# Fitting a nanobody to a Selenomonas VRR-NUC domain

This site on a VRR-NUC domain-containing protein from Selenomonas mixes phenylalanine rings with acidic and basic side chains. A binder has to cover the oily surface without stripping water from charges that it leaves unpaired. All structures and binding effects here are computed predictions, and none was measured.

Target: MTEKQVERKFVKAVKEAGGLAMKFVSPGRIGVPDRIVLMPDGRIAFAEIKRPGGKLRRAQEAAHREIRTMGFPVCVIRSDTDIRTFCEFFFDA

Starting nanobody: QGQLVESGGGLVQPGGSLRLSCADAGSTFGNDLLAWYRQAPGKERELVARIRYDGGINYADFVKGRFTISRDNAKSTLYLQMNSLKPEDTAMYYCARWRLEGDSLNRYWGQGTRVTVSA

Folding the sequences together gives this model.
């Protein structure tokens, strides 16, 4: 399964659960997560999409840690299992 | 790390009550999402109730006010108070937790405790 396939499945699953997984871009800041996930109850989380076995780059690790330190979840999604567990945790799916 | 261990199941008459407990020796619940699921013979596992660390609670429709989920963070124990039990509530009851460990979101199950409701 390619990274693009994982991302398409993730975006679809989040939409079916009632959320919105928007492309996240922060010009001038490297390594930010691929998606910001909006939930109907006003919560947010970030998701980094990788192919199965894909690893974070050092810049991604640093950016993710900074975001988590500020109290926002950052999850790495590599598989159907990760997608299901994400939706179970953040939504009533 | 640790294992989720359910207790408090048993045989009870219709209309009776049971209190289920779930503990995790060796770790705290912290910001975990916690839930009770059940599985009757020949059926799929289904949500009974869930409770978030912020106090948000959801119950399955079939509960209809008969069950109450609660958590004691000091004792790292999850509870399910079950009142007005019916034969249809007969099932294995499982504790579940979801924990975000860094960038990984993991789900853990207990081994279950049996509840039998019969005359």

Numbering is sequential along each chain and follows no antibody scheme. Target residues are called out as such; all others belong to the nanobody, whose binding loops are CDR1, CDR2 and CDR3. Each design is built from and compared with the reference, the best design so far, beginning with the starting nanobody.

## CDR3 and the target's helix and strand

Problem 1. What happens when CDR3 receives G102→D and L105→Y?

Solution. The design is predicted to bind much more weakly, with no reliable pose. In the reference, G102 grazes target R68 and V74, while L105 rests against target T85, F86 and F89. Tyrosine may crowd that patch, but either swap could be responsible.

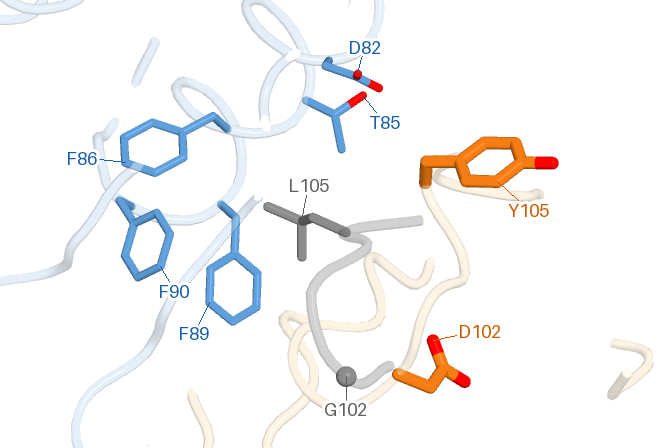
L105→Y and G102→D laid onto the earlier pose, with old side chains gray, new ones orange, and target residues including T85, F86 and F89 blue. These views use one predicted model apiece and draw its polar contacts as dashes; the text goes by what most predictions agree on, which may be fewer bonds.

Problem 2. How do D103→V and N106→Q, also in CDR3, fare?

Solution. Predicted binding is far weaker, and the nanobody's placement becomes uncertain. D103 in the reference lies against target V76 and pairs with it backbone to backbone; N106 has no steady partner. Valine has the same backbone groups, so the aspartate side chain may matter too.

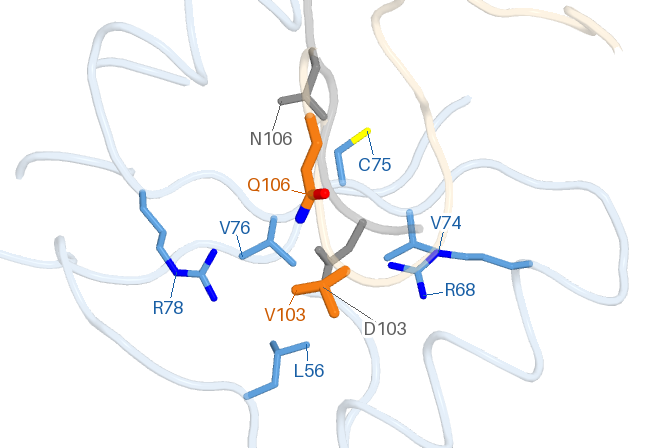
D103→V and N106→Q with target R68, V74, C75 and V76.

Problem 3. What follows from R50→Y in CDR2 with W98→R in CDR3?

Solution. This pair is predicted to bind much more weakly and yields no trustworthy pose. R50 normally hydrogen-bonds to the backbone of target E88 and F91, while W98 covers target E88 and F89 and hydrogen-bonds to E88. Arginine could complement the acid, but probably cannot replace the broad ring.

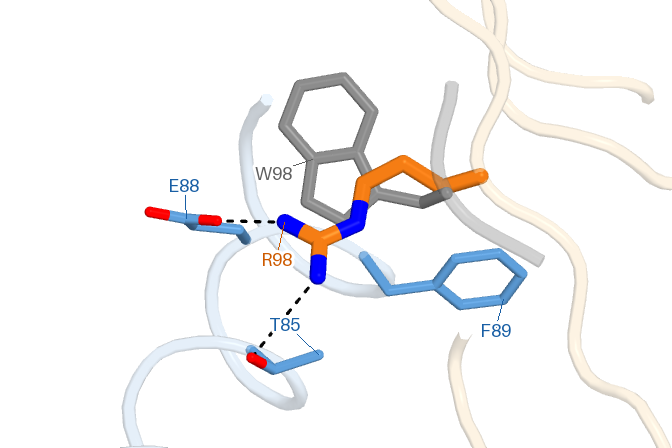
W98→R with target T85, E88 and F89.

Problem 4. What does R107→Y in CDR3 do alone?

Solution. It greatly weakens predicted binding, leaving no dependable pose. R107 forms a salt bridge with target E88, which neutral tyrosine cannot do. Positive charge therefore seems important here.

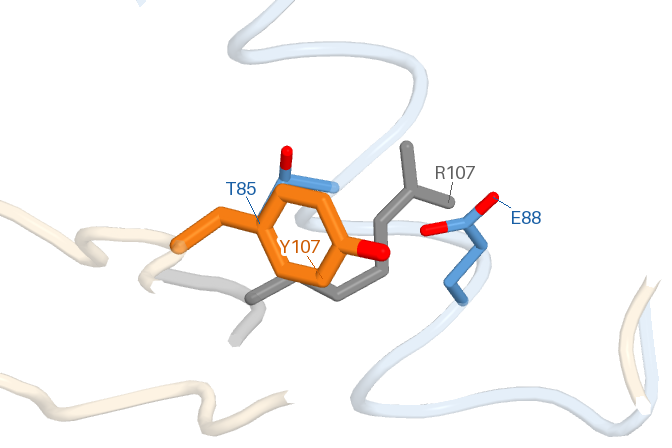
R107→Y with target T85 and E88.

Problem 5. What about L105→E alone?

Solution. The nanobody is predicted to bind far more weakly, and its pose is unresolved. Leucine suits the largely nonpolar patch of target T85, F86 and F89. A carboxylate there would probably shed water without gaining a compensating charge.

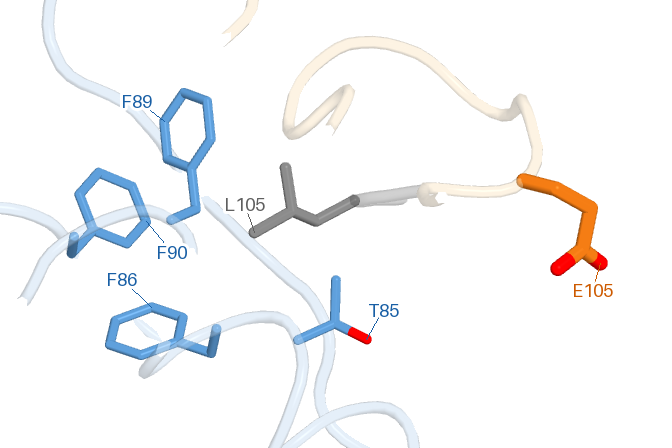
L105→E laid onto the earlier pose, with target T85, F86, F89 and F90.

Problem 6. How does D103→L combine with L105→F?

Solution. Predicted affinity drops sharply, and no convincing pose emerges. Leucine removes the charge beside target V76. Phenylalanine keeps position 105 hydrophobic but may fit the target's rings poorly; the two effects cannot be separated.

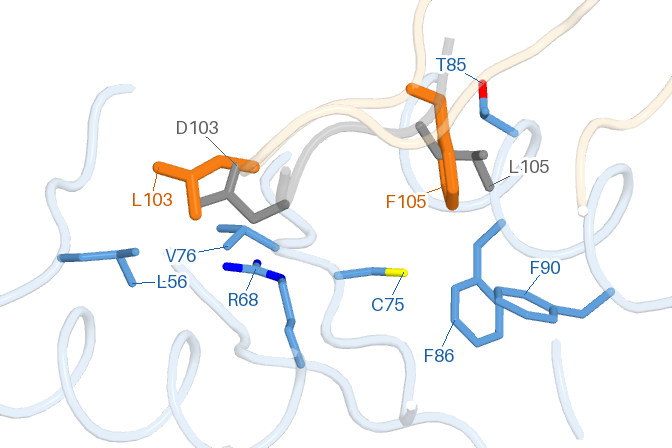
L105→F and D103→L with target R68, V76, T85 and F86.

Problem 7. What results from G102→I with R107→S?

Solution. Much weaker binding is predicted, without a settled pose. Isoleucine adds bulk near target R68, and serine cannot form the salt bridge to target E88. The lost charge may be explanation enough, given design 4.

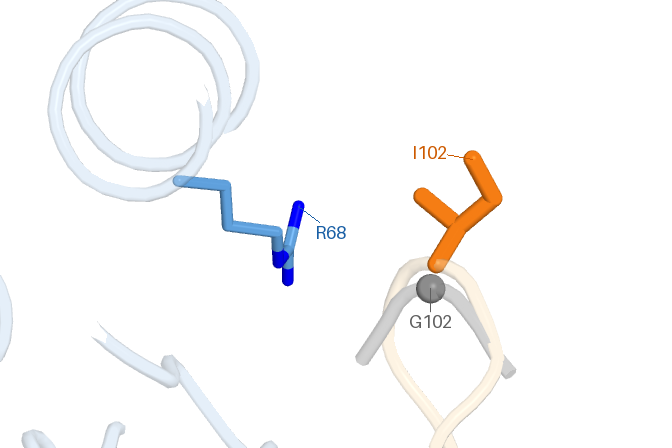
G102→I with target R68.

Problem 8. What is the effect of W98→Y and D103→Y?

Solution. The design is predicted to bind far more weakly and cannot be placed reliably. A smaller ring at 98 may cover target E88 and F89 less well, while a ring at 103 may disturb the backbone pairing with target V76.

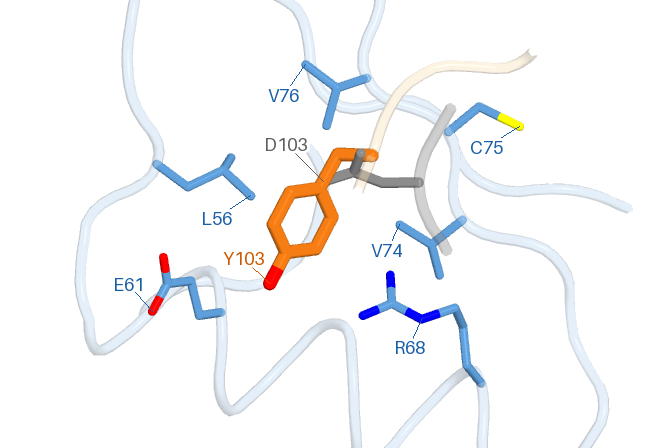
D103→Y with target R68, V74, C75 and V76.

## CDR1, CDR2 and the charged rim

Problem 9. What happens with G56→R in CDR2 and R107→K in CDR3?

Solution. This design is predicted to bind more tightly and becomes the reference. Where glycine has no steady contact, R56 forms salt bridges with target D41 and D92, despite lying near target R43. K107 preserves the bridge to target E88, and R52 gains hydrogen bonds to the backbone of target E88, F89 and F91. The added charge pairing plausibly helps, though neither swap is tested alone.

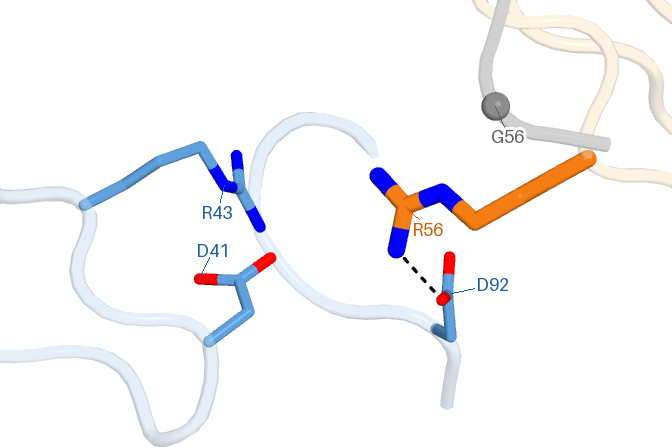
G56→R with target D41, R43 and D92.

Problem 10. How does L33→G in CDR1 fare?

Solution. Tighter binding is predicted, so G33 joins the reference. Leucine presses against target F89, which glycine only brushes. Meanwhile R50 gains a hydrogen bond to the backbone of target E88, Y53 gains one to target R43, and R52 trades two hydrogen bonds to the target backbone for a salt bridge with target D41. Removing bulk may let CDR2 settle better.

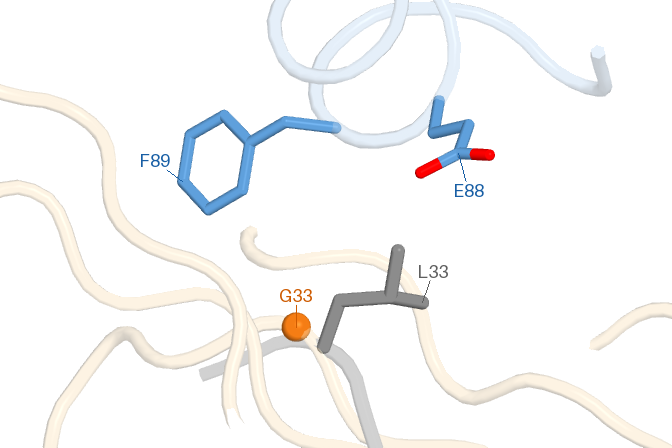
L33→G with target E88 and F89.

Problem 11. What do D54→A in CDR2 and L105→K in CDR3 do together?

Solution. The nanobody is predicted to bind much more weakly, in a shifted pose. Alanine still touches target R43 but loses aspartate's salt bridge to it. Lysine gives up leucine's contacts with target T85 and F89 and finds no steady partner. Taken with design 5, this suggests that neither charge suits position 105.

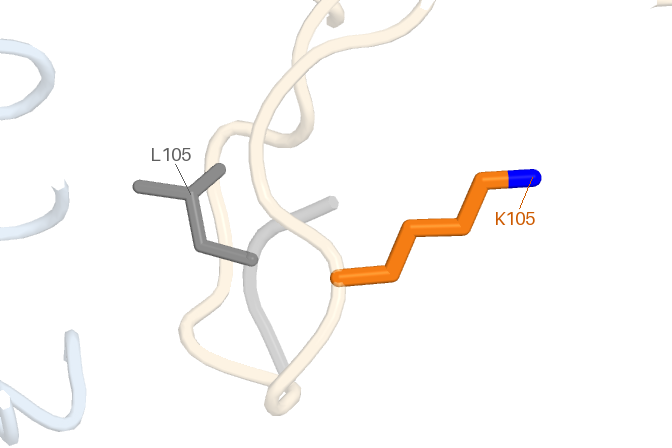
L105→K with the old binder laid onto the new pose and no target residue near enough to draw.

Problem 12. What follows from G102→I with K107→R?

Solution. Predicted binding weakens greatly. The backbone of I102 gains a hydrogen bond to target R68. R107 keeps the bridge to target E88 but approaches positively charged target R84, and N58 loses contact with target D92. Repulsion or loop strain may contribute, but the contacts do not clearly explain so large a loss.

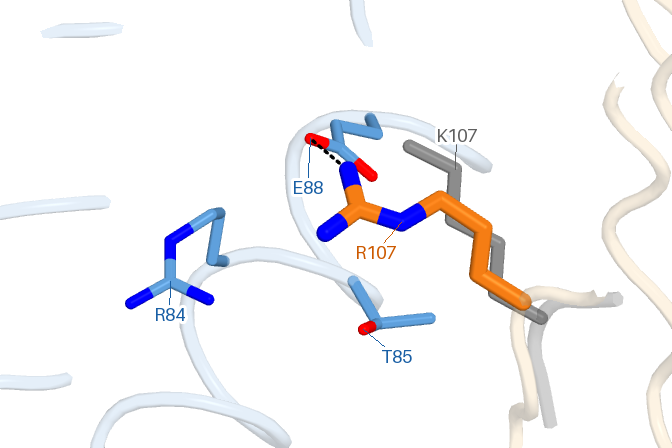
K107→R with target R84, T85 and E88.

Problem 13. How do Y53→R and D54→E in CDR2 compare with the reference?

Solution. Together they are predicted to bind far more weakly. Y53 hydrogen-bonds to target R43 and lies against target R43, F89 and F90; arginine keeps only the F89 packing and brings like charge near R43. E54 loses the salt bridge to target R43 and sits near target D92. Both swaps plausibly add repulsion.

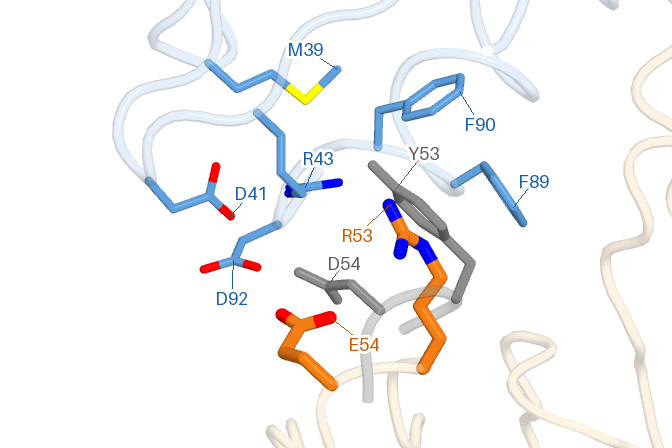
Y53→R and D54→E with target R43, F89, F90 and D92.

Problem 14. What results from D54→Q with G102→A?

Solution. The design is predicted to bind more tightly, and both swaps enter the reference. Glutamine stays against target R43, giving up a salt bridge but removing a negative charge near target D41. A102, like glycine, only skims target R68 and V74. R52 exchanges its bridge to target D41 for contact with target F89 and a hydrogen bond to the backbone of target F90. Relieved repulsion may help, though neither swap can be credited alone.

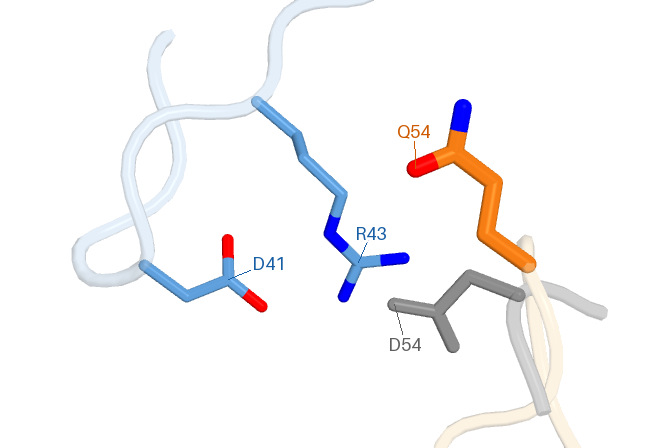
D54→Q with target D41 and R43.

Problem 15. What is the effect of G33→L with R56→G?

Solution. Much weaker binding is predicted. Leucine regains its contact with target F89, but glycine loses R56's packing against target D41 and R43, along with the D41 salt bridge. R50 also lets go of target E88. Both reversions may contribute, consistent with designs 9 and 10.

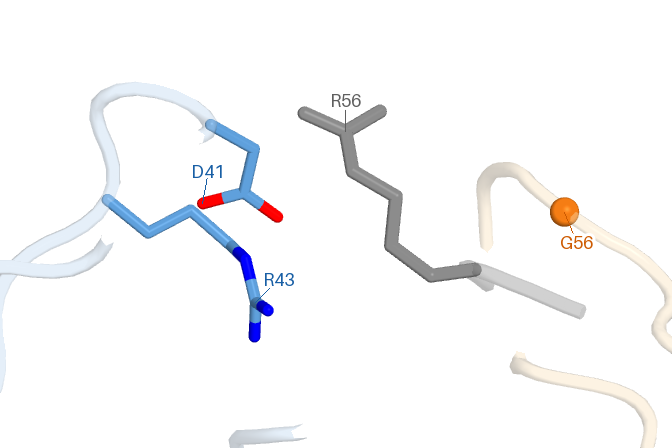
R56→G with target D41 and R43.

## CDR2 and CDR3 across the site

Problem 16. What happens with R50→V and W98→K?

Solution. The design is predicted to bind far more weakly, with no credible pose. In the reference, both residues hydrogen-bond to target E88, and W98 spans target T85, E88 and F89. Valine's side chain cannot hydrogen-bond, and lysine lacks a flat face, so both may weaken this region.

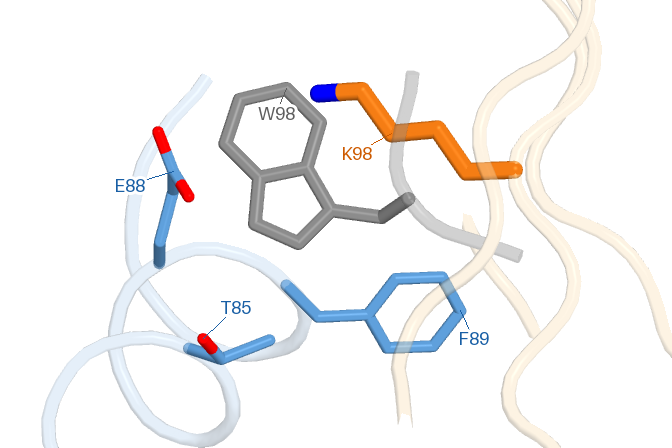
W98→K with target T85, E88 and F89.

Problem 17. What about R50→M and W98→H?

Solution. Predicted affinity falls steeply. Methionine touches target E88 and F89 but lacks arginine's bond to the backbone. Histidine keeps the hydrogen bond to target E88 and contact with target F89, yet no longer reaches target T85. N58 also loses target D92. Partial imitation of the original pair appears insufficient.

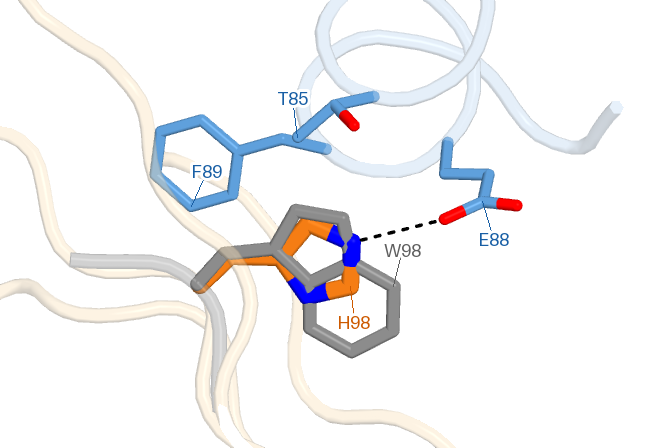
W98→H with target T85, E88 and F89.

Problem 18. How does R56→G combine with D103→N?

Solution. The nanobody is predicted to bind much more weakly. Asparagine retains aspartate's hydrogen bonds with target H64 and V76 but loses its salt bridge to target R68. Glycine removes the bridge to target D41. Lost charge pairing is a likely cause, with each swap's share unknown.

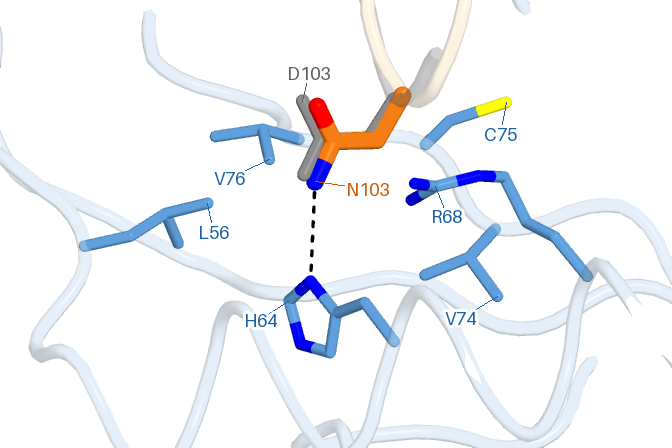
D103→N with target H64, R68 and V76.

## The whole interface

Design 14 is the best overall. It carries L33→G, D54→Q, G56→R, G102→A and R107→K, has a confidently modelled interface, and is predicted to bind far more tightly than the starting nanobody.

Final nanobody: QGQLVESGGGLVQPGGSLRLSCADAGSTFGNDGLAWYRQAPGKERELVARIRYQGRINYADFVKGRFTISRDNAKSTLYLQMNSLKPEDTAMYYCARWRLEADSLNKYWGQGTRVTVSA

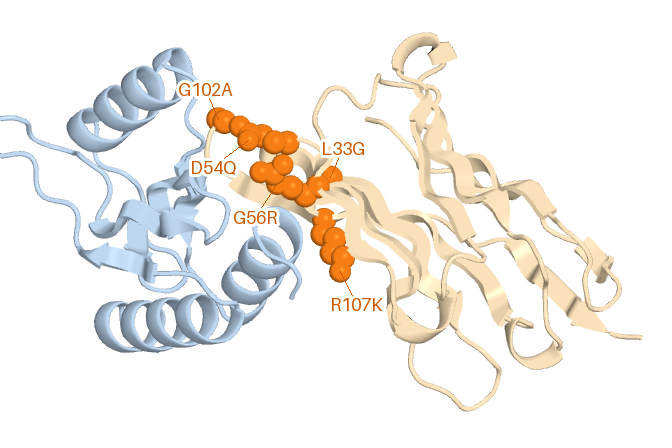
The final complex, with the target pale blue, the binder pale orange and side chains that differ from the start as orange spheres.

The predictions favor a hydrophobic center: W98 and L105 against target T85 and F89, L100 against target P73 and C75, and Y53 across target M39, F89 and F90. Around it they favor complementary charges, with R56 meeting target D41, D103 meeting target R68, and K107 meeting target E88. R50, R52 and D103 also hydrogen-bond to the target's backbone.

Glycine is preferred to leucine at 33, while neutral glutamine at 54 and a small residue at 102 are supported only by paired swaps. The predictions most directly disfavor an acid at 105 and a neutral tyrosine at 107. Paired swaps also caution against replacing W98, enlarging 102 beyond alanine, removing the charges at 56 and 103, or placing a positive charge at 53 beside target R43.